# A nanobody against a helical face of a DUF721 protein

How do you cover an oily surface with charges scattered around it? That was the problem posed by this site on a DUF721 domain-containing protein from a Saprospirales bacterium, where helices presented methionines and leucines among acidic side chains and a lysine.

The target sequence: MFHKKYNDRKISEVLDEFIQKNKRIQIHHELKLIQDAWKSEMGDMINGYTSKFFIKHGKLEITLTSAPLRAELSMSKPKVIKLLNEKIGYHIIKEIVLR

The starting nanobody: QVQLVESGGGLVQAGGSLRLSCAASGRTFSLRIMGWFRQAPGKEREIVGAIYLKIDLLYYADSVRGRVTISRDYAQNTVYLQMNSLKPEDTAVYYCAAKRSAFGFDALRPDSMDYWGQGTQVTVSS

This is the structural model for those sequences.
Amino acid sequence: MFHKKYNDRKISEVLDEFIQKNKRIQIHHELKLIQDAWKSEMGDMINGYTSKFFIKHGKLEITLTSAPLRAELSMSKPKVIKLLNEKIGYHIIKEIVLR
Amino acid sequence: QVQLVESGGGLVQAGGSLRLSCAASGRTFSLRIMGWFRQAPGKEREIVGAIYLKIDLLYYADSVRGRVTISRDYAQNTVYLQMNSLKPEDTAVYYCAAKRSAFGFDALRPDSMDYWGQGTQVTVSS
Repeated sequence: MFHKKYNDRKISEVLDEFIQKNKRIQIHHELKLIQDAWKSEMGDMINGYTSKFFIKHGKLEITLTSAPLRAELSMSKPKVIKLLNEKIGYHIIKEIVLR
Repeated sequence: QVQLVESGGGLVQAGGSLRLSCAASGRTFSLRIMGWFRQAPGKEREIVGAIYLKIDLLYYADSVRGRVTISRDYAQNTVYLQMNSLKPEDTAVYYCAAKRSAFGFDALRPDSMDYWGQGTQVTVSS
């Protein structure tokens, strides 16, 4: 229970590390939820063209290997956001960027 | 179950336009994909295009891309195929098909579809 003055700085450093570690864990968890929802809702054909997911601050980047699919999905972004967030059960995705 | 009824086929001159309709009835809330297939004389049934009903995601076969448009009427559970710049090689029986799937689009093969309409003839004259 007793702490030195330097222990107060160390506690602050431990809290910062804990917060950053939790952010990385949350991002990994969010990505897993997104990938599972995408796999189940989009089906085999679309998943065959999907190579990478990245998320930061609610901005989901999806890499697609088909230009026609990318063009069609670009016109459906709001509906895709709604579909994925509803399947996940949380409002994780705020916008989608197709690459 | 689901019943699909196509309409709008007929005879049209090359370069003309035609709109096909597919009315779905029954347990339509279970449908995830609706699409159009065609079968020309002596050929196998082939995909023309499809729509993922939850997000209106559209797919078109390369042979018709740029010449066809799929749209829908949510209130009437009807999907349309607008065909423009028609060519004699577009002559075929056009079929509406639908698929129940918890996983969305599949390969869009004829054998992956759960329901079929009776078909409507489209004939494009020279």

Numbering runs sequentially along each chain, without an antibody scheme. Every structure and binding effect here was predicted by computation, and none was measured. Each trial edited the binder and was compared with the baseline, the best design up to that point.

## CDR2 and the hydrophobic patch

We began with Y52F and G104A, whose complex was predicted to be looser than the baseline's. In CDR2, Y52 had rested on the target's M42 and hydrogen-bonded to its E41 backbone, while G104 in CDR3 had grazed the target's G43. The variant had no reliable pose. Losing the tyrosine hydroxyl may have mattered, but so may stiffening the glycine.

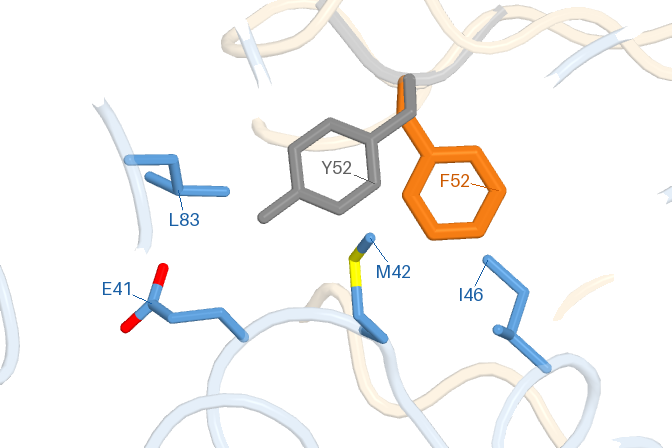
Y52F laid onto the earlier pose, with the old side chain gray, the new one orange and target residues E41, M42, I46 and L83 blue. Throughout, dashed lines are the polar contacts of just the one model drawn; the text goes by what most predictions agree on, which may be fewer bonds.

After Y52M and I55K, the binder was expected to hold on more loosely, and its placement was uncertain. I55 had nestled against the target's M42, K79, V80 and L83, its backbone hydrogen-bonded to S76. A lysine there would bring positive charge into oily surroundings near K79, though the missing tyrosine could also explain the result.

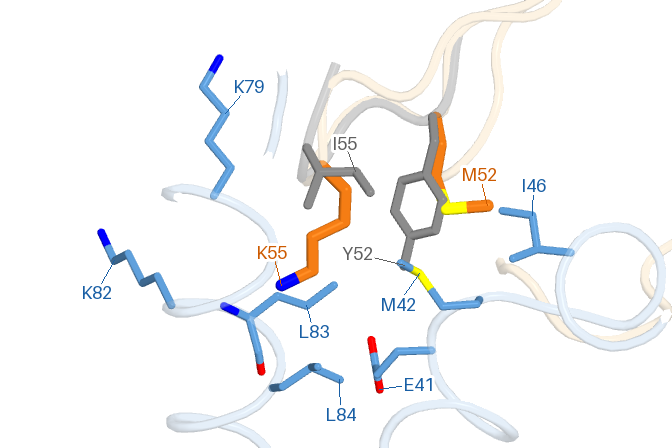
Y52M and I55K laid onto the earlier pose, near target M42, I46, K79 and L83.

The predicted verdict on I55L with A102M was detrimental. Leucine kept the oiliness of I55 but moved its branch point, while methionine lengthened a CDR3 residue that had only brushed the target's E41. With no dependable pose, neither edit could be singled out, and the starting design remained the baseline.

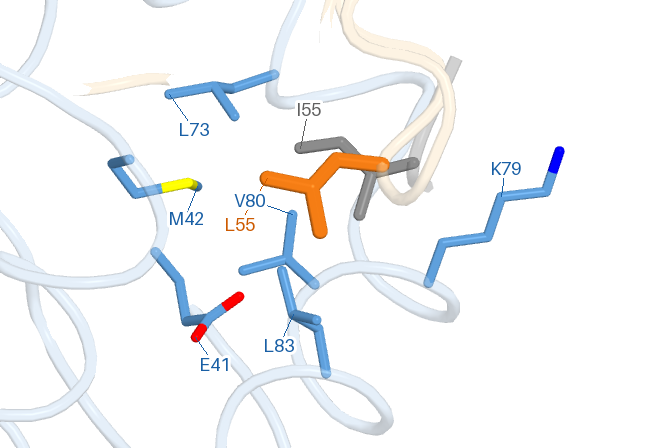
I55L laid onto the earlier pose, among target M42, K79, V80 and L83.

## CDR3 at the acidic edge

The computed effect of A102R and L108F on binding was positive, and both were carried forward. Where alanine had hardly reached the target's E41, arginine formed a salt bridge with it, hydrogen-bonded to its backbone and lay against E41 and M42. It also paired backbone to backbone with D44. F108 touched the target's M45, as leucine had. A cation suited this acidic edge, although the edits were not tested separately.

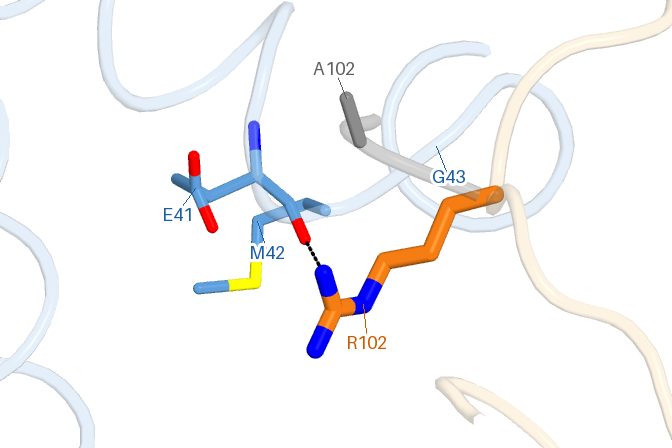
A102R beside target E41, M42 and G43, with the old binder laid onto the new pose.

With F103G, the complex was likely tighter again, and this became the baseline. By then the CDR3 phenylalanine only skimmed the target's K39, S40 and D44, and glycine made no lasting contact. The contacts did not explain the gain; perhaps the loop settled more easily without the ring.

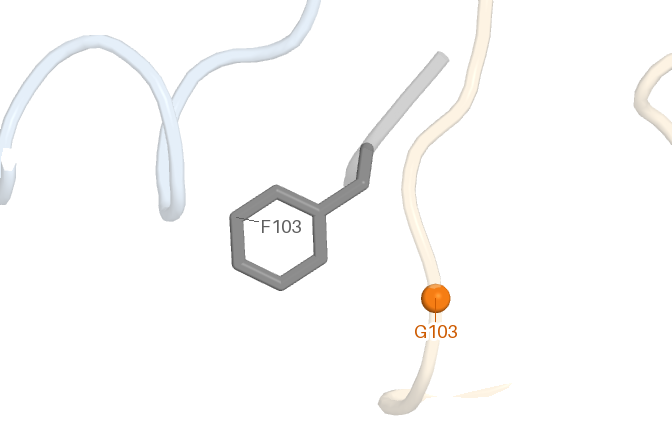
F103G, with the old binder laid onto the new pose and no target residue close enough to draw.

## CDR2 and the charges around the patch

After D56Y, the binder was predicted to hold on far more loosely. D56 had formed a salt bridge with the target's K79, and the tyrosine variant had no convincing pose. Since this edit came alone, the likely lesson was that a neutral ring could not replace that charge pair.

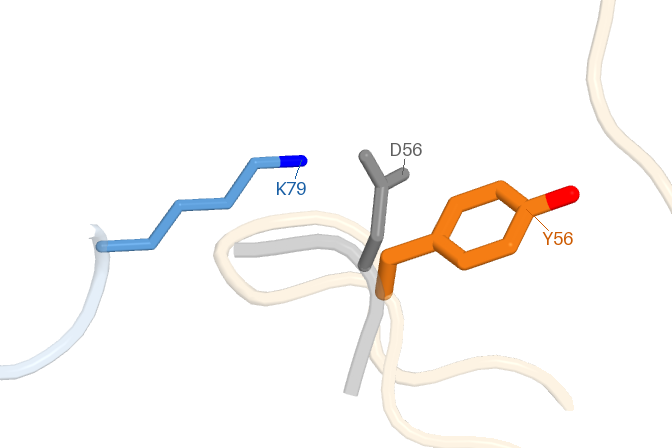
D56Y beside target K79.

For L58N with D106W, the modelled verdict was strongly detrimental. Position 58 only brushed the target's E72, before and after. In CDR3, tryptophan replaced an aspartate close to the like-charged target D44 and lay against D44 and M45. The binder's R102 also regained a lapsed salt bridge to E41. Those looked like improvements, but F105 lost a backbone hydrogen bond to D44, which may have counted for more.

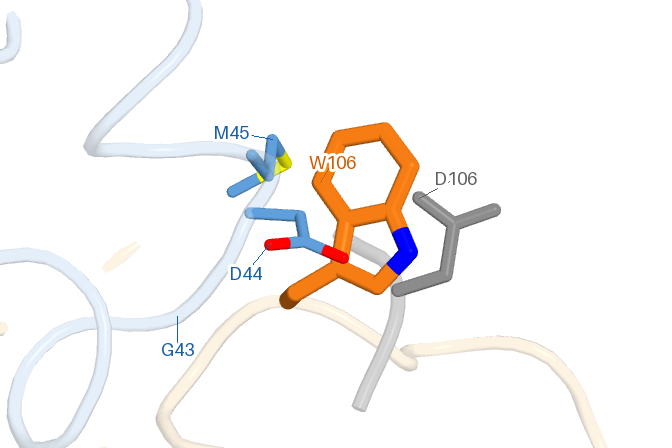
D106W beside target G43, D44 and M45.

The predicted effect of L58T alone was strongly negative. Threonine hydrogen-bonded to the target's E72, which leucine had scarcely touched, and framework Y74 gained a hydrogen bond to K79. Yet framework R65 left the target's P68, and F105 again lost its backbone bond to D44. I would infer that leucine helped position the binder, and that new hydrogen bonds did not make up for the shift.

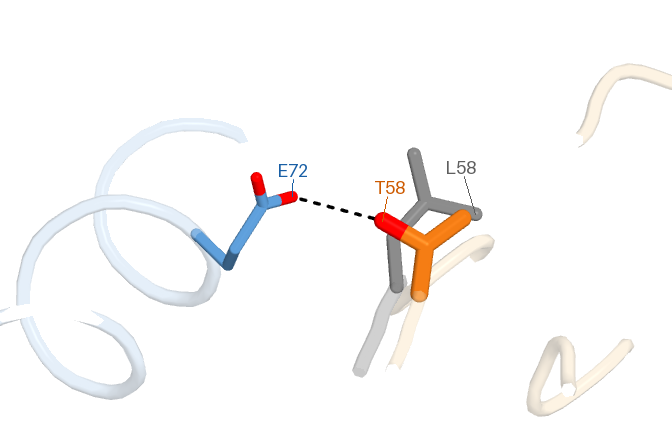
L58T beside target E72.

With D56T and D106R, the complex was likely far looser, and no pose could be trusted. Arginine at 106 might have turned repulsion from the target's D44 into attraction, but threonine at 56 gave up the salt bridge to K79. That loss fitted the D56Y result, without clearing the arginine.

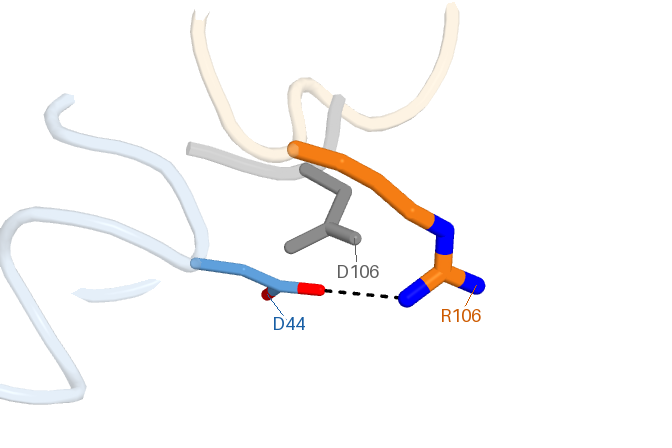
D106R beside target D44.

After Y52E and L58D, the expected hold was also far weaker, with no settled pose. In this baseline, Y52 covered the target's M42 and I46 and hydrogen-bonded to the M42 backbone. Glutamate offered that oily surface a charge, while aspartate at 58 risked repelling the target's E72. Either could have been costly.

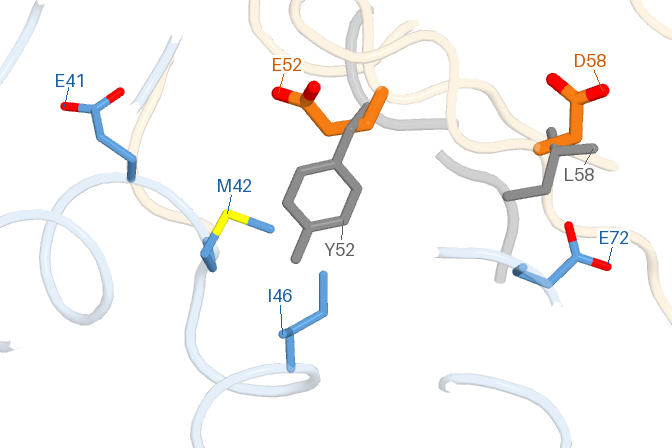
Y52E and L58D near target E41, M42, I46 and E72.

## The loops around target residues 40 to 46

The computed verdict on G104L with F108S was strongly beneficial, and both edits joined the baseline. Leucine just reached the target's S40, where glycine had made no steady contact, and serine still touched M45. The larger changes lay elsewhere. R32 in CDR1 gained a salt bridge to the target's E41, F105 settled against E41, and D106 met M45 and no longer had its charge close to D44's. The pair seemed to have reseated the loop, though neither edit could claim that alone.

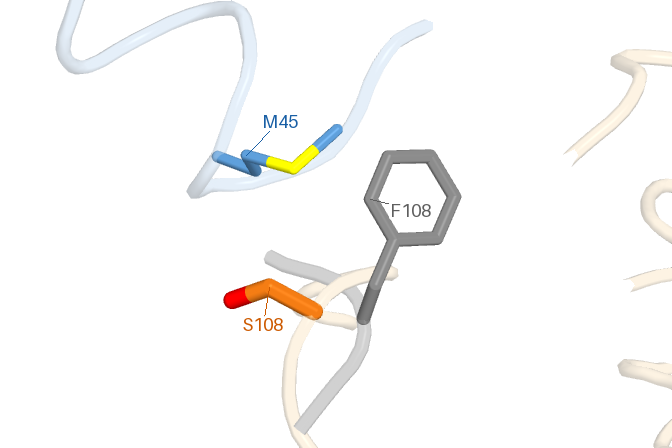
F108S beside target M45.

The effect of R32M and D106G on predicted binding was strongly negative. R32 had supplied that salt bridge and hydrogen bonds to the target's S40 and E41 backbone, while D106 had rested on D44 and M45. The edits removed both the cation and the aspartate side chain, and the pose became uncertain.

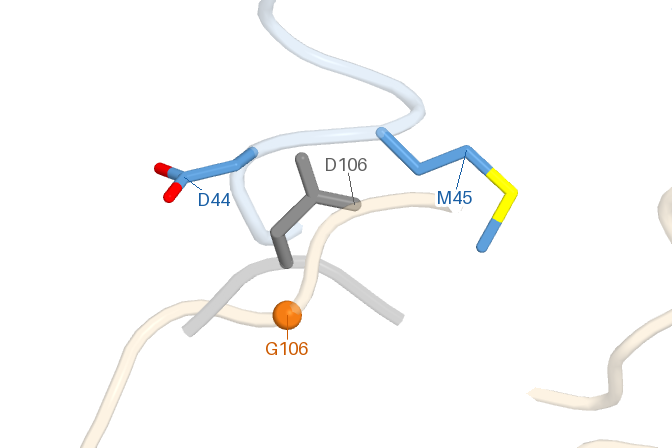
D106G beside target D44 and M45.

With D106M alone, the complex was likely far looser and had no reliable pose. Methionine might have seemed a natural neighbor for the target's M45, so the old contacts with D44 and M45 offered little explanation. Possibly the aspartate supported the shape of CDR3.

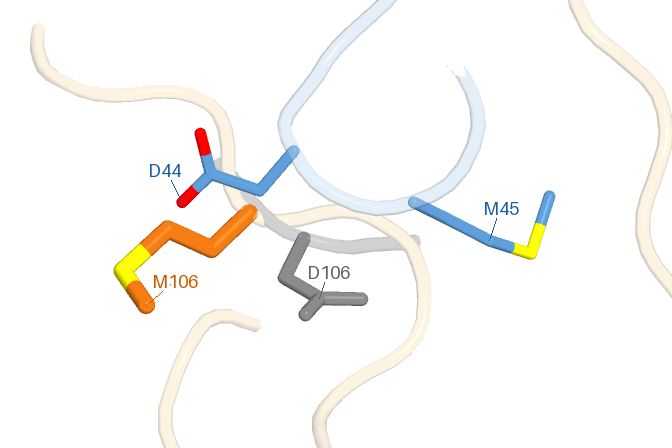
D106M beside target D44 and M45.

After I55N and L57Y, the modelled binder held on far more loosely. I55 had filled the patch around the target's M42, V80 and L83, and its CDR2 neighbor L57 had lain against L69, E72 and L73. One edit added polarity and the other bulk, either of which might spoil a close hydrophobic fit. No credible pose emerged.

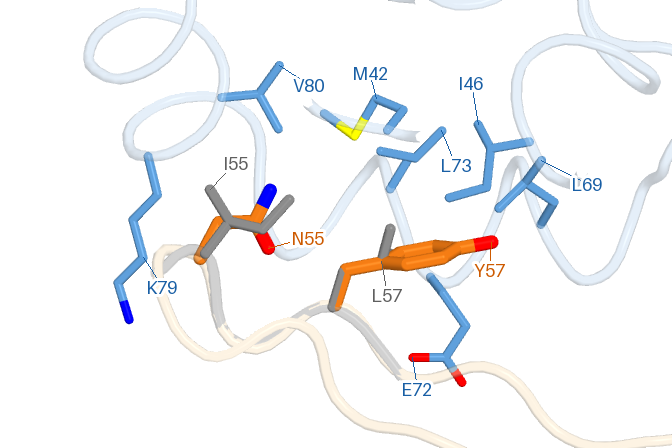
I55N and L57Y laid onto the earlier pose, near target M42, L69, E72, L73 and V80.

The predicted verdict on F105T was strongly detrimental. Phenylalanine had stretched across the target's E41, M42 and G43, with its backbone hydrogen-bonded to that of D44. Threonine only grazed D44 and M45. The backbone bond disappeared with the ring, suggesting that the side chain had held the main chain in place.

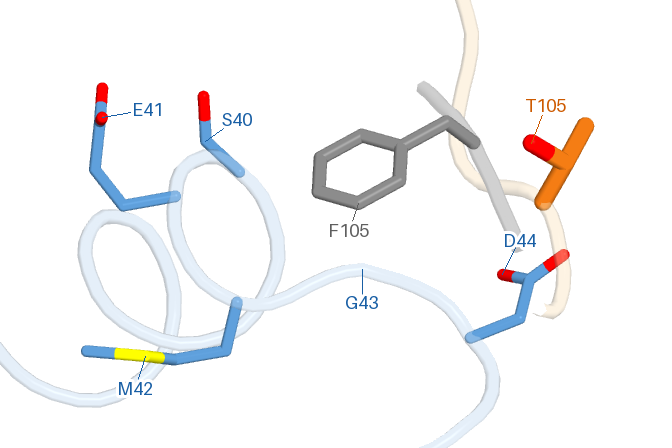
F105T beside target residues S40 through D44.

The expected effect of D106Y and S108P was strongly negative, and the pose was again unresolved. Both original residues had touched the target's M45, and D106 had also touched D44. Tyrosine added bulk, while proline restricted the backbone and removed a hydrogen-bond donor, so either might have distorted CDR3.

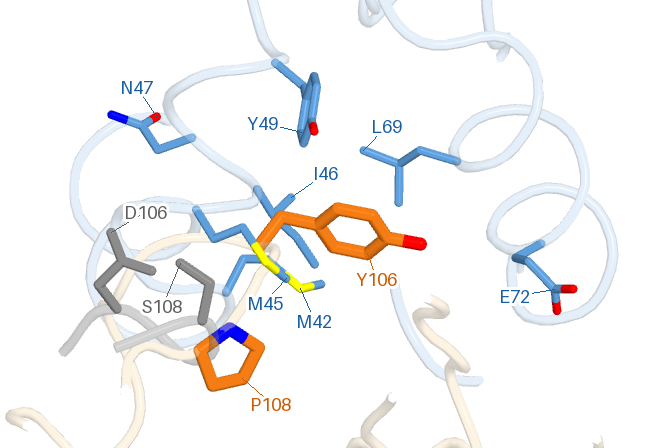
D106Y and S108P laid onto the earlier pose, near target M42, M45, I46 and Y49.

## The interface as a whole

The best design carried A102R, F103G, G104L and L108S, the last reached through phenylalanine. It was predicted to bind far better than the start, with a confidently modelled interface.

Its sequence: QVQLVESGGGLVQAGGSLRLSCAASGRTFSLRIMGWFRQAPGKEREIVGAIYLKIDLLYYADSVRGRVTISRDYAQNTVYLQMNSLKPEDTAVYYCAAKRSRGLFDASRPDSMDYWGQGTQVTVSS

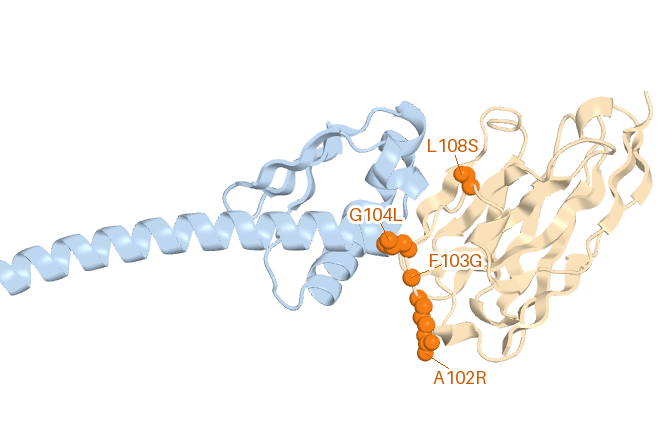
The final complex, with the target pale blue, the binder pale orange and side chains that differ from the start as orange spheres.

So what did this target want? The predictions favored a hydrophobic CDR2, with Y52 over the target's M42 and I46, branched I55 against M42, V80 and L83, and L57 against L69 and L73, although edits at these positions were only tested in pairs. Around that core, they favored complementary charges: binder D56 opposite target K79, and binder R32 opposite target E41.

In CDR3, they favored an aromatic ring at 105 with its backbone bond to the target's D44, aspartate at 106, and glycine over phenylalanine at 103. R102, L104 and S108 arrived in paired edits, and R102 no longer made a notable contact at the end.

The predictions argued against putting charged or polar groups into the hydrophobic patch, against replacing D56, F105 or D106, and against trading L58 for a small polar residue. A new contact was a poor bargain when it came with the loss of those that seated the loops.